The binder covers a surface of strands, loops and one side of a helix on a GIY-YIG nuclease family protein from Paenibacillus vulneris, where hydrophobic side chains lie among acidic ones.

Target sequence: MSIDEKNYIYLFLDKNEEIIYVGKTKNLTTRLEKQHFTRSGHLPFDCYYRTETILYAQIESEVSMSIYEIYYINKYQPEYNDTHKYKESDIQIDLPELNWVEYKDTGKLKHRTKTKKCSAHMIQARLRDNRDDDLIKAMNELPEYVDKSDIIREALRAYFFDKNLTP

The binder is a nanobody of 114 residues, starting from this sequence: DVQLQESGGGLVQAGGSLRLSCAASGSLRSFKYTGWWRQAPGKEREFVARISHLDIPVLADSVKGRFTISIDSAENTLALQMNRLKPEDTAVYYCFAKDDGEYWGQGTQVTVSS

Here is the predicted structure of the unmutated complex.
């Protein structure tokens, strides 16, 4: 069997070595490089951005792979897992330790970087019909003397430097 | 001020075992992770193993299946169990701990004779 044709459990770890996502796959490379770390990845971009380290472990059977996934999700309560996550679960078992390996990114894990070279200091976002209608209305109701660029800069400062955005 | 002290190094024949220990002045679990690096003569220091505060271990490919890393919380010691030792494992082994900074022990010599 190739590495991509075996049963794997994988962990996304943040800069503090906290587990923020647990997954399973029978095709590790495809799952990470072509499904997760792409524009079409199903998790919030914040999860991919925060991921500092990816660990994986090979599991010999598909049933055991599913058991370990549920075990790790409930033991560590990762922020970005929703499925099979039981509030206040009380795990009464201890599963054998897995042989964790660090997944080495050779530049193929895309969609992890928020910023590129900053030779020009402009950022743009399109307000979307039917999804941002509240923002569109608010912006259209601003007095004419208000500089919309100042509002954007102020919002960015609040996001990055406001203490309300702590975990 | 973190202080790390290794013990358990020595001379052993190929195929033998050694157990290294690292004692710390503060709680080992307060770090993001702790672990072991080694340096053979004329080579750069290389990663051997680490263990996170969640007890998630990671081992280098060259030692996987032969070495085991653990934290004994009651004794506040980091251990490296080294089995089926090879001459290539000959090196000075350093205990380390990582939080926002890096902390290193003095090193302990491991020599594996053929």
């Amino acid at each position: 069997m190739s590495i991509d044709e075996k049963n794997y459990i994988y962990l996304f770890l943040d800069k503090n070595e906290e587990i923020i996502y647990v997954g399973k796959t029978k095709n590790l490379t495809t799952r990470l490089e072509k499904q997760h770390f792409t524009r079409s990845g199903h998790l919030p971009f914040d999860c991919y951005y925060r991921t500092e380290t990816i660990l994986y472990a090979q599991i010999e059977s598909e049933v055991s792979m599913s058991i370990y996934e549920i075990y790790y999700i409930n033991k560590y309560q990762p922020e970005y897992n929703d499925t099979h996550k039981y509030k206040e679960s009380d795990i009464q078992i201890d599963l054998p330790e897995l042989n964790w390996v660090e997944y080495k990114d050779t530049g193929k894990l895309k969609h992890r970087t928020k910023t590129k070279k900053c030779s020009a200091h402009m950022i743009q976002a399109r307000l979307r019909d039917n999804r941002d209608d509240d923002l569109i209305k608010a912006m259209n109701e601003l007095p004419e003397y208000v500089d919309k660029s100042d509002i954007i800069r102020e919002a960015l400062r609040a996001y990055f430097f406001d203490k309300n955005l702590t975990p | 001020d973190v202080q790390l002290q290794e013990s358990g190094g020595g001379l052993v024949q190929a195929g033998g075992s050694l157990r290294l220990s690292c004692a710390a002045s503060g709680s080992l679990r307060s770090f993001k992770y702790t672990g072991w690096w080694r340096q053979a003569p004329g080579k750069e220091r290389e990663f051997v193993a680490r263990i996170s505060h969640l007890d998630i271990p990671v081992l280098a490919d060259s030692v996987k299946g032969r070495f085991t890393i653990s934290i004994d919380s009651a004794e506040n010691t980091l251990a490296l169990q080294m089995n089926r030792l090879k001459p290539e494992d000959t090196a000075v082994y350093y205990c380390f701990a990582k939080d926002d900074g890096e902390y290193w022990g003095q090193g302990t010599q491991v020599t594996v004779s053929s």

Residues are numbered sequentially along each chain, without an antibody numbering scheme. Every structure and binding outcome here is computed, and none is measured in an assay. Each mutant is built on and compared with the current lead, the best design so far.

Problem: Suppose S52Y, D55N and P57V go into CDR2 of the starting design. What happens to predicted binding?

Solution: It falls sharply, and the starting design stays. Originally, binder Pro57 rests against target Glu97, while binder Ser52 and Asp55 graze target Glu17 and Glu97, respectively. The mutant cannot be placed reliably on the target, so no single swap can be blamed.

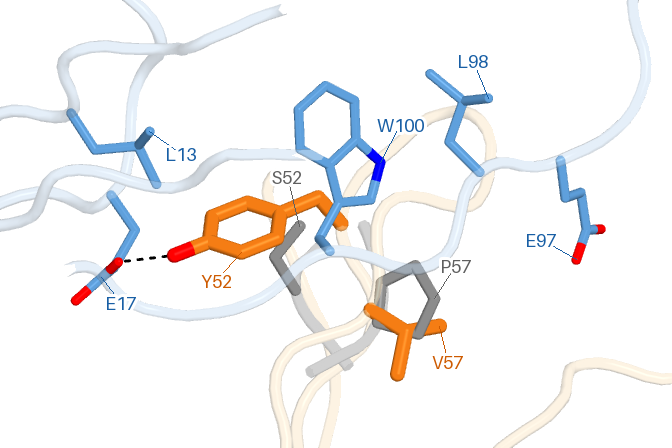
S52Y and P57V near target Glu17, Glu97 and Trp100, with old side chains gray, new ones orange and target residues blue. Throughout, dashed lines are the polar contacts of just the one model drawn; the text counts only contacts that most of the models share.

Problem: What do R29Y and P57Q do to predicted affinity?

Solution: They raise it, and this mutant becomes the current lead. Position 29 in CDR1 has no lasting target contact with either side chain. In CDR2, Gln57 trades proline's packing against target Glu97 for a light touch on Trp100, and binder His53 loses its hydrogen bond to target Glu18. These contacts do not explain the gain.

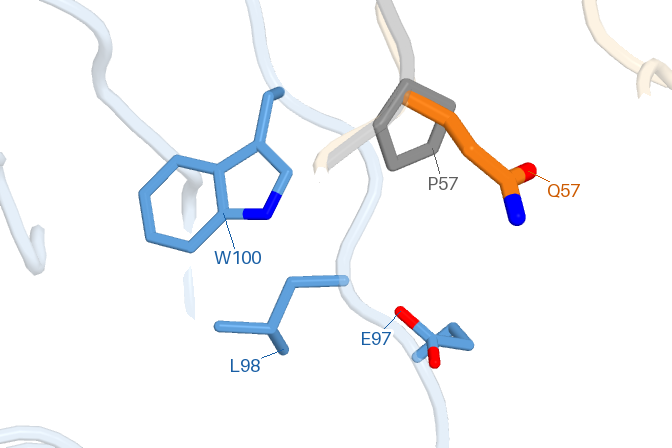
P57Q beside target Glu97, Leu98 and Trp100.

Problem: Is the modelled effect of Y33H on affinity enhancing, neutral or detrimental?

Solution: Enhancing, so His33 is carried forward. Tyrosine at this CDR1 position only lies against target Glu17, whereas histidine keeps that contact and adds a hydrogen bond. The smaller ring probably puts a donor within reach of the carboxylate, outweighing the packing that binder Lys32 loses against target Lys15.

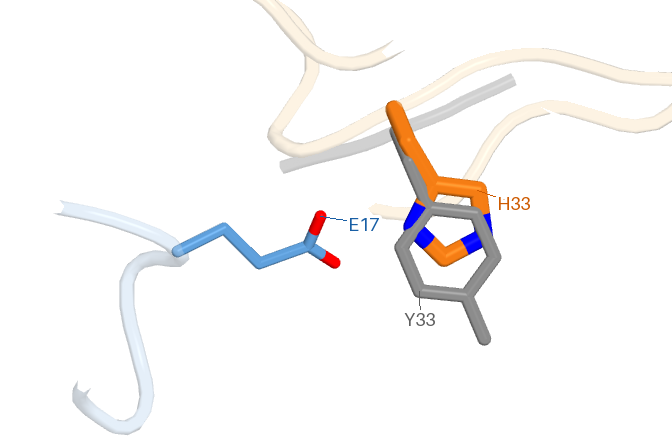
Y33H beside target Glu17.

Problem: If K32Y, S52P, I56V and Q57S are introduced, how does predicted binding respond?

Solution: It drops steeply, and the swaps are discarded. In the current lead, Lys32 of CDR1 hydrogen-bonds to the backbone of target Lys15, and Ile56 of CDR2 nestles among target Leu11, Ile19, Tyr76 and Trp100. Binder Ser52 and Gln57 make only glancing contacts. Valine might underfill the hydrophobic patch and proline might distort the loop, but there is no dependable model of the complex to check.

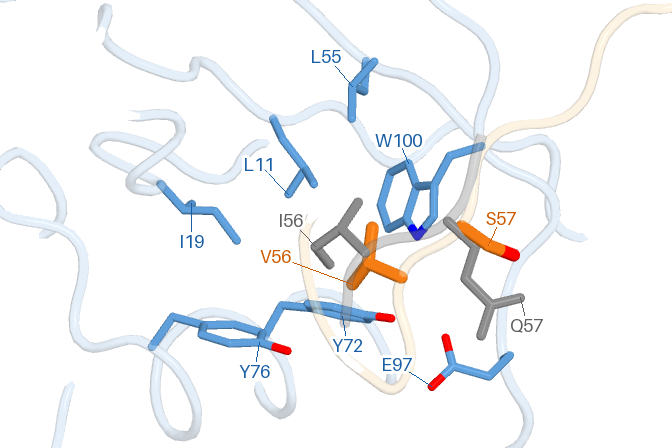
I56V and Q57S laid onto the earlier design's pose, near target Ile19, Tyr76, Glu97 and Trp100.

Problem: How do K32Y, D55Y and I56W affect computed affinity?

Solution: They greatly reduce it, so the current lead stands. Large aromatic rings replace binder Lys32, which bonds to the target backbone, Asp55, which skims target Glu97, and Ile56, which occupies the hydrophobic patch. Tryptophan may be too bulky for that patch, though the mutant's position on the target is too uncertain to say.

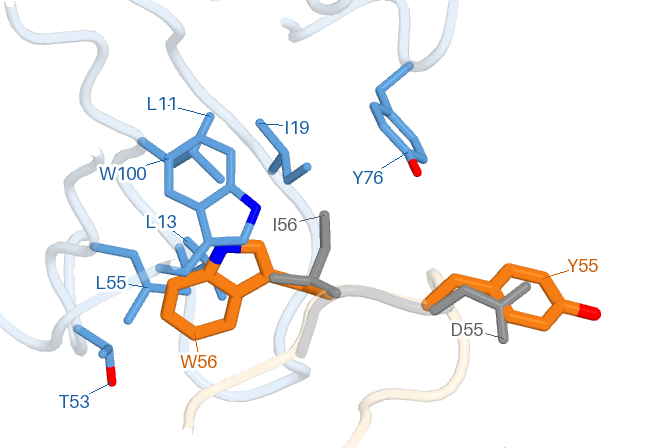
I56W and D55Y laid onto the earlier design's pose, near target Leu11, Ile19, Tyr76 and Trp100.

Problem: Classify the predicted effect of H53N, L54I and L59R on affinity: enhancing, neutral or detrimental?

Solution: Detrimental, and none of these CDR2 swaps is kept. Binder His53 hydrogen-bonds to the backbone of target Asn16 and leans on Glu17 and Glu18, while Asn53 holds no stable contact. Binder Ile54 preserves leucine's contacts with target Ile19 and Tyr76, and Arg59, like the leucine before it, only brushes the target. Losing the histidine's contacts is the likeliest cause, although that swap is not tested alone.

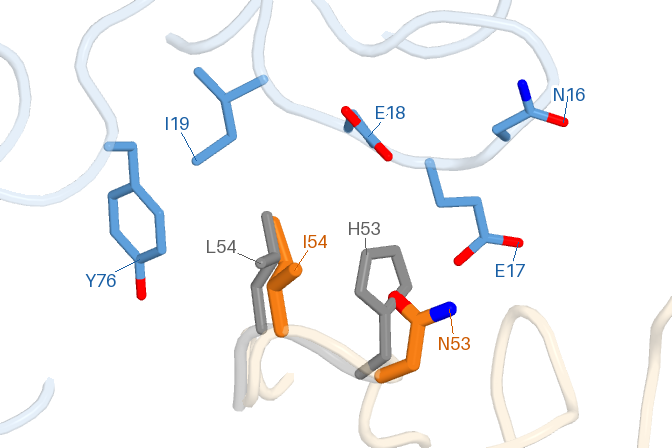
L54I and H53N near target Asn16, Glu18, Ile19 and Tyr76.

Problem: Suppose the next mutant carries T34V, Q57K, G101D and E102D. What is binding expected to do?

Solution: It is predicted to increase, and all four swaps enter the current lead. Where binder Gln57 hardly reaches target Glu97, Lys57 lies against it and forms a salt bridge. Binder positions 34 in CDR1 and 101 and 102 in CDR3 have no persistent contact before or after, and framework Lys64 loses its packing against target Asn99. The new charge pair plausibly drives the gain, but the other swaps may contribute indirectly.

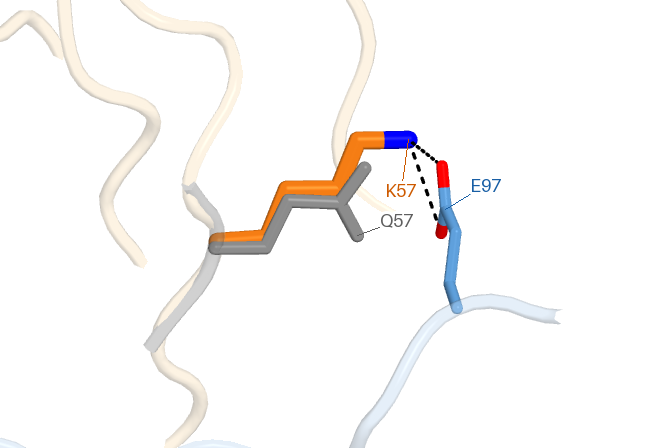
Q57K beside target Glu97.

Problem: What do K32G, L54V, V58K and L59V do to modelled affinity?

Solution: They lower it severely, and the current lead is retained. Before the swaps, binder Lys32 engages the target loop from Lys15 to Glu17, and binder Leu54 sits against target Glu18, Ile19 and Tyr76. Binder Val58 meets target Leu55, with binder Leu59 just reaching target Trp100. No trustworthy bound arrangement emerges afterward. Shorter side chains could forfeit packing, and lysine would bring a charge to a nonpolar spot.

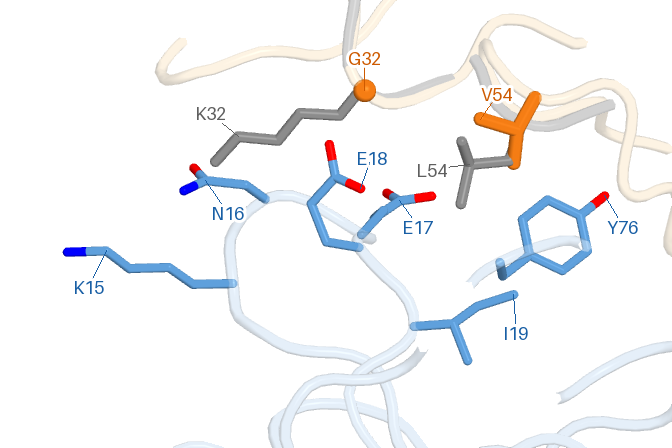
L54V and K32G laid onto the earlier design's pose, near target Lys15, Asn16, Ile19 and Tyr76.

Problem: Are S52R and I56L together enhancing, neutral or detrimental for predicted affinity?

Solution: Strongly detrimental, so both are dropped. In the current lead, the small Ser52 grazes target Glu17, and Ile56 fits against target Ile19, Tyr76 and Trp100. Arginine could in principle pair with the glutamate, yet the mutant finds no convincing placement. Crowding by arginine and leucine's different branching are both possible causes.

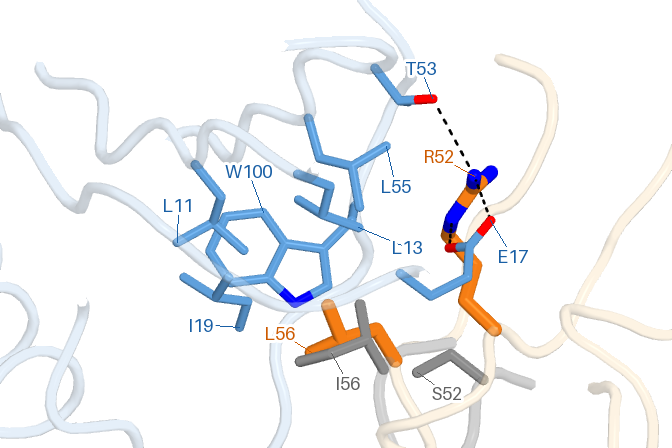
I56L and S52R near target Leu13, Glu17, Ile19 and Trp100.

Problem: With S52F, L54D, I56G and L59F introduced, what happens to computed binding?

Solution: It decreases greatly, leaving the current lead in place. Binder Leu54 and Ile56 normally share target Ile19 and Tyr76, while binder Ser52 and Leu59 make marginal contacts. The new contacts cannot be assigned with confidence, but aspartate and glycine would presumably strip much of the nonpolar cover from this patch.

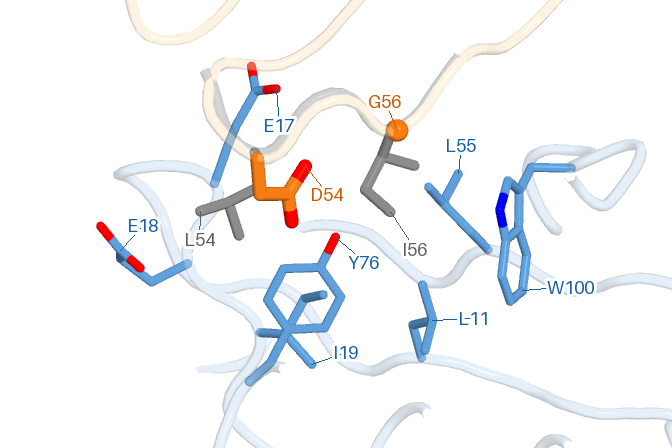
I56G and L54D laid onto the earlier design's pose, near target Glu18, Ile19, Tyr76 and Trp100.

Problem: How do Y29R, V34P and K57P change predicted affinity?

Solution: They cut it sharply and are not kept. Binder Tyr29 and Val34 have no steady partner on the target, but Lys57 forms a salt bridge with target Glu97 that proline cannot make. Proline at binder position 34 may also disturb the fold. Both explanations are tentative, since the mutant's binding mode is unresolved.

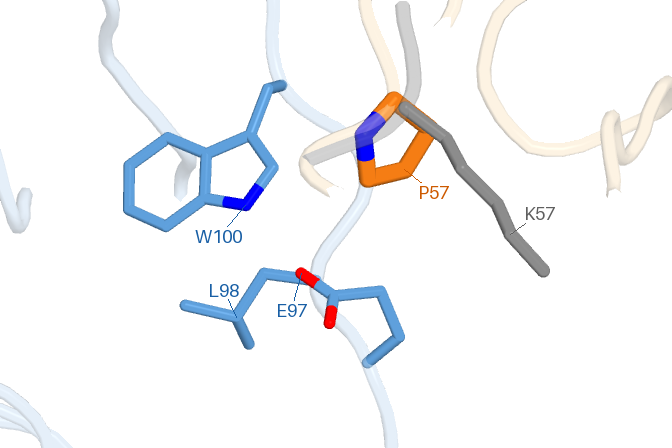
K57P beside target Glu97, Leu98 and Trp100.

Problem: Classify K32Y, H33Y and K57R by their joint effect on modelled affinity: enhancing, neutral or detrimental?

Solution: Detrimental by a wide margin, so the current lead holds. Binder Tyr32 hydrogen-bonds to target Asn16 in place of lysine's bond to the Lys15 backbone, and binder Tyr33 loses histidine's bond to target Glu17. Binder Arg57 keeps the salt bridge to target Glu97, and binder His53 gains a hydrogen bond to target Glu18. Undoing the helpful Y33H probably accounts for some of the loss, and Tyr32 may add to it.

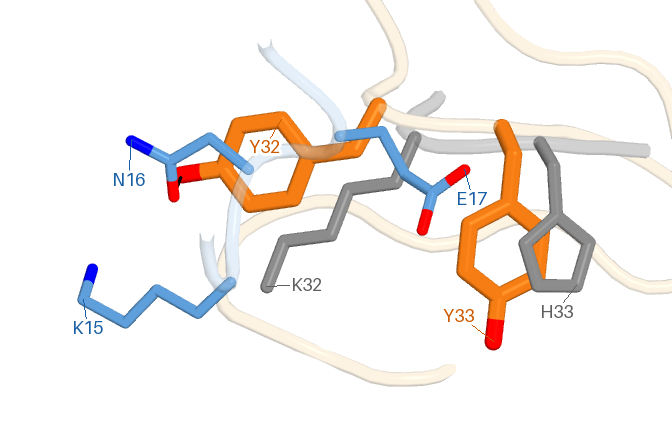
K32Y and H33Y beside target Lys15, Asn16 and Glu17.

Problem: Suppose K32R, R50N, S52Y and L54Y are made together. Where does predicted binding go?

Solution: Far down, and the mutant is set aside. Binder Asn50 lacks the salt bridge that Arg50 of CDR2 makes with target Glu102. Binder Tyr54 gives up leucine's contacts, Arg32 and His53 lose their bonds to the target backbone, and binder Ile56 leaves target Ile19. In return, binder Tyr52 presses against target Leu13, Glu17 and Leu55, and binder Asp55 pairs with target Lys75 and hydrogen-bonds to Tyr76. The interface seems to shift, with the new contacts failing to repay the old.

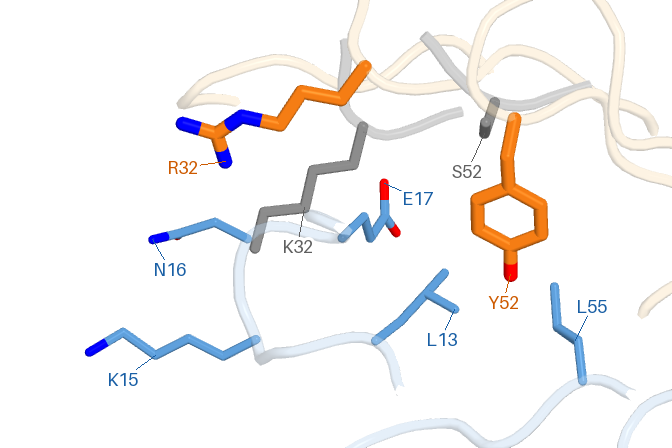
K32R and S52Y near target Leu13, Asn16, Glu17 and Leu55.

Problem: What do S52T and V58L do to computed affinity?

Solution: They reduce it, and the current lead is unchanged. Binder Thr52 skims target Glu17 just as serine does. Binder Leu58 keeps valine's contact with target Leu55 and also reaches Trp100. The contacts offer no clear reason for the decline.

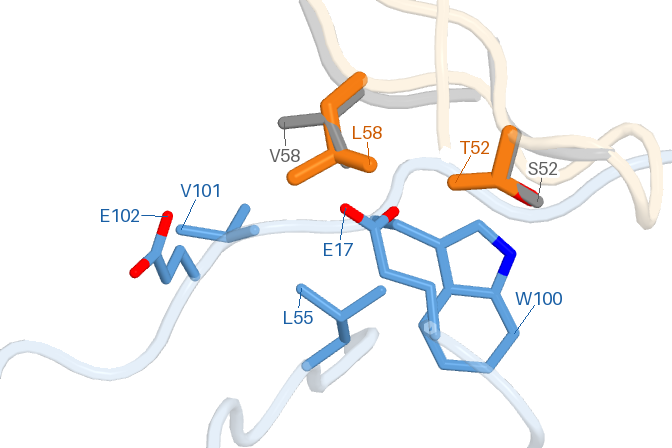
V58L and S52T near target Glu17, Leu55 and Trp100.

Problem: Is the combination of K32L, K57R and L59F enhancing, neutral or detrimental for predicted affinity?

Solution: Enhancing, and this mutant becomes the current lead. Binder Leu32 gives up the bond to target Lys15 but still rests on Asn16 and Glu17. Binder Arg57 retains the salt bridge to target Glu97, and both it and Phe59 now form backbone-to-backbone hydrogen bonds with target Trp100. Binder Phe59 and Lys64 meet target Asn99, and binder Val58 reaches target Val101.

Closer backbone pairing may explain the gain, even though binder Asp55 now sits near the like charge of target Glu97. Arg57 and Phe59 each also appear in a much poorer mutant, so neither guarantees improvement.

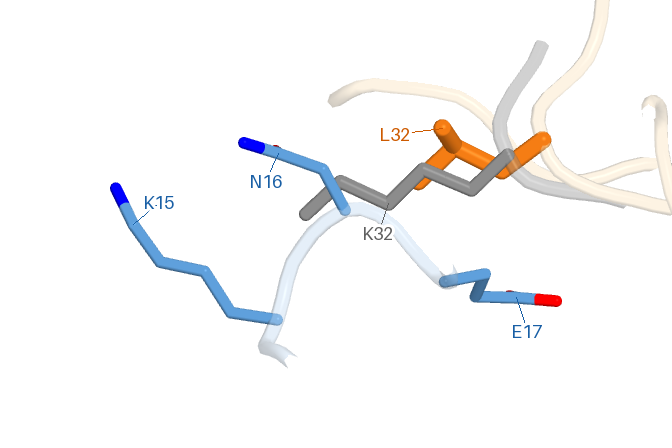
K32L beside target Lys15, Asn16 and Glu17.

Problem: If L32Y and H53K are introduced, what happens to modelled binding?

Solution: It weakens greatly, and neither swap is kept. Binder Tyr32 maintains leucine's packing and adds a hydrogen bond to target Asn16. Binder Lys53 exchanges histidine's bond to the target Asn16 backbone for a salt bridge with Glu18. That backbone bond may be worth more than the charge pair, but every mutant with Tyr32 also fares poorly, so the cause remains open.

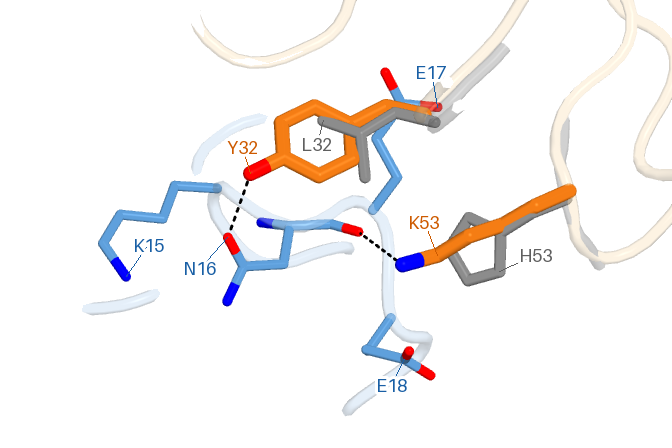
L32Y and H53K beside target Asn16, Glu17 and Glu18.

The best design overall is the one produced by K32L, K57R and L59F: DVQLQESGGGLVQAGGSLRLSCAASGSLYSFLHVGWWRQAPGKEREFVARISHLDIRVFADSVKGRFTISIDSAENTLALQMNRLKPEDTAVYYCFAKDDDDYWGQGTQVTVSS

It differs from the start by R29Y, K32L, Y33H, T34V, P57R, L59F, G101D and E102D, and it is predicted to bind far better.

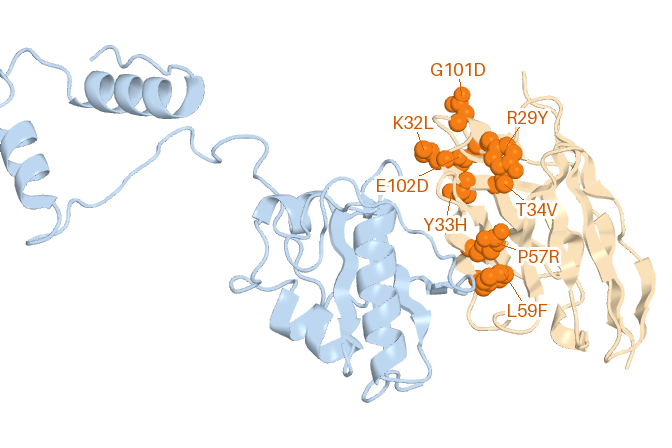
The whole final complex, with the target pale blue, the binder pale orange and side chains that differ from the start as orange spheres.

Against this target, the predictions favor an interface carried mainly by CDR2. Medium-sized aliphatic side chains, as in binder Leu54, Ile56 and Val58, cover target Leu11, Ile19, Leu55, Tyr76 and Trp100. Positive charges at binder positions 50 and 57 meet target Glu102 and Glu97, while the backbones of binder Arg57 and Phe59 pair with target Trp100. Histidines at binder positions 33 and 53 supply hydrogen bonds to target Glu17 and the Asn16 backbone, with binder Leu32 packing alongside. Of these choices, only His33 is supported by a swap made alone.

The predictions lean against replacing binder Ser52, His53 or Ile56, placing tyrosine at 32, adding charge at 54 or 58, and putting proline at 34 or 57. These cautions all come from combined swaps, so each is provisional. Overall, the models favor keeping the hydrophobic cover, the salt bridges and the histidine hydrogen bonds together, since extra contacts elsewhere often fail to make up for losing them.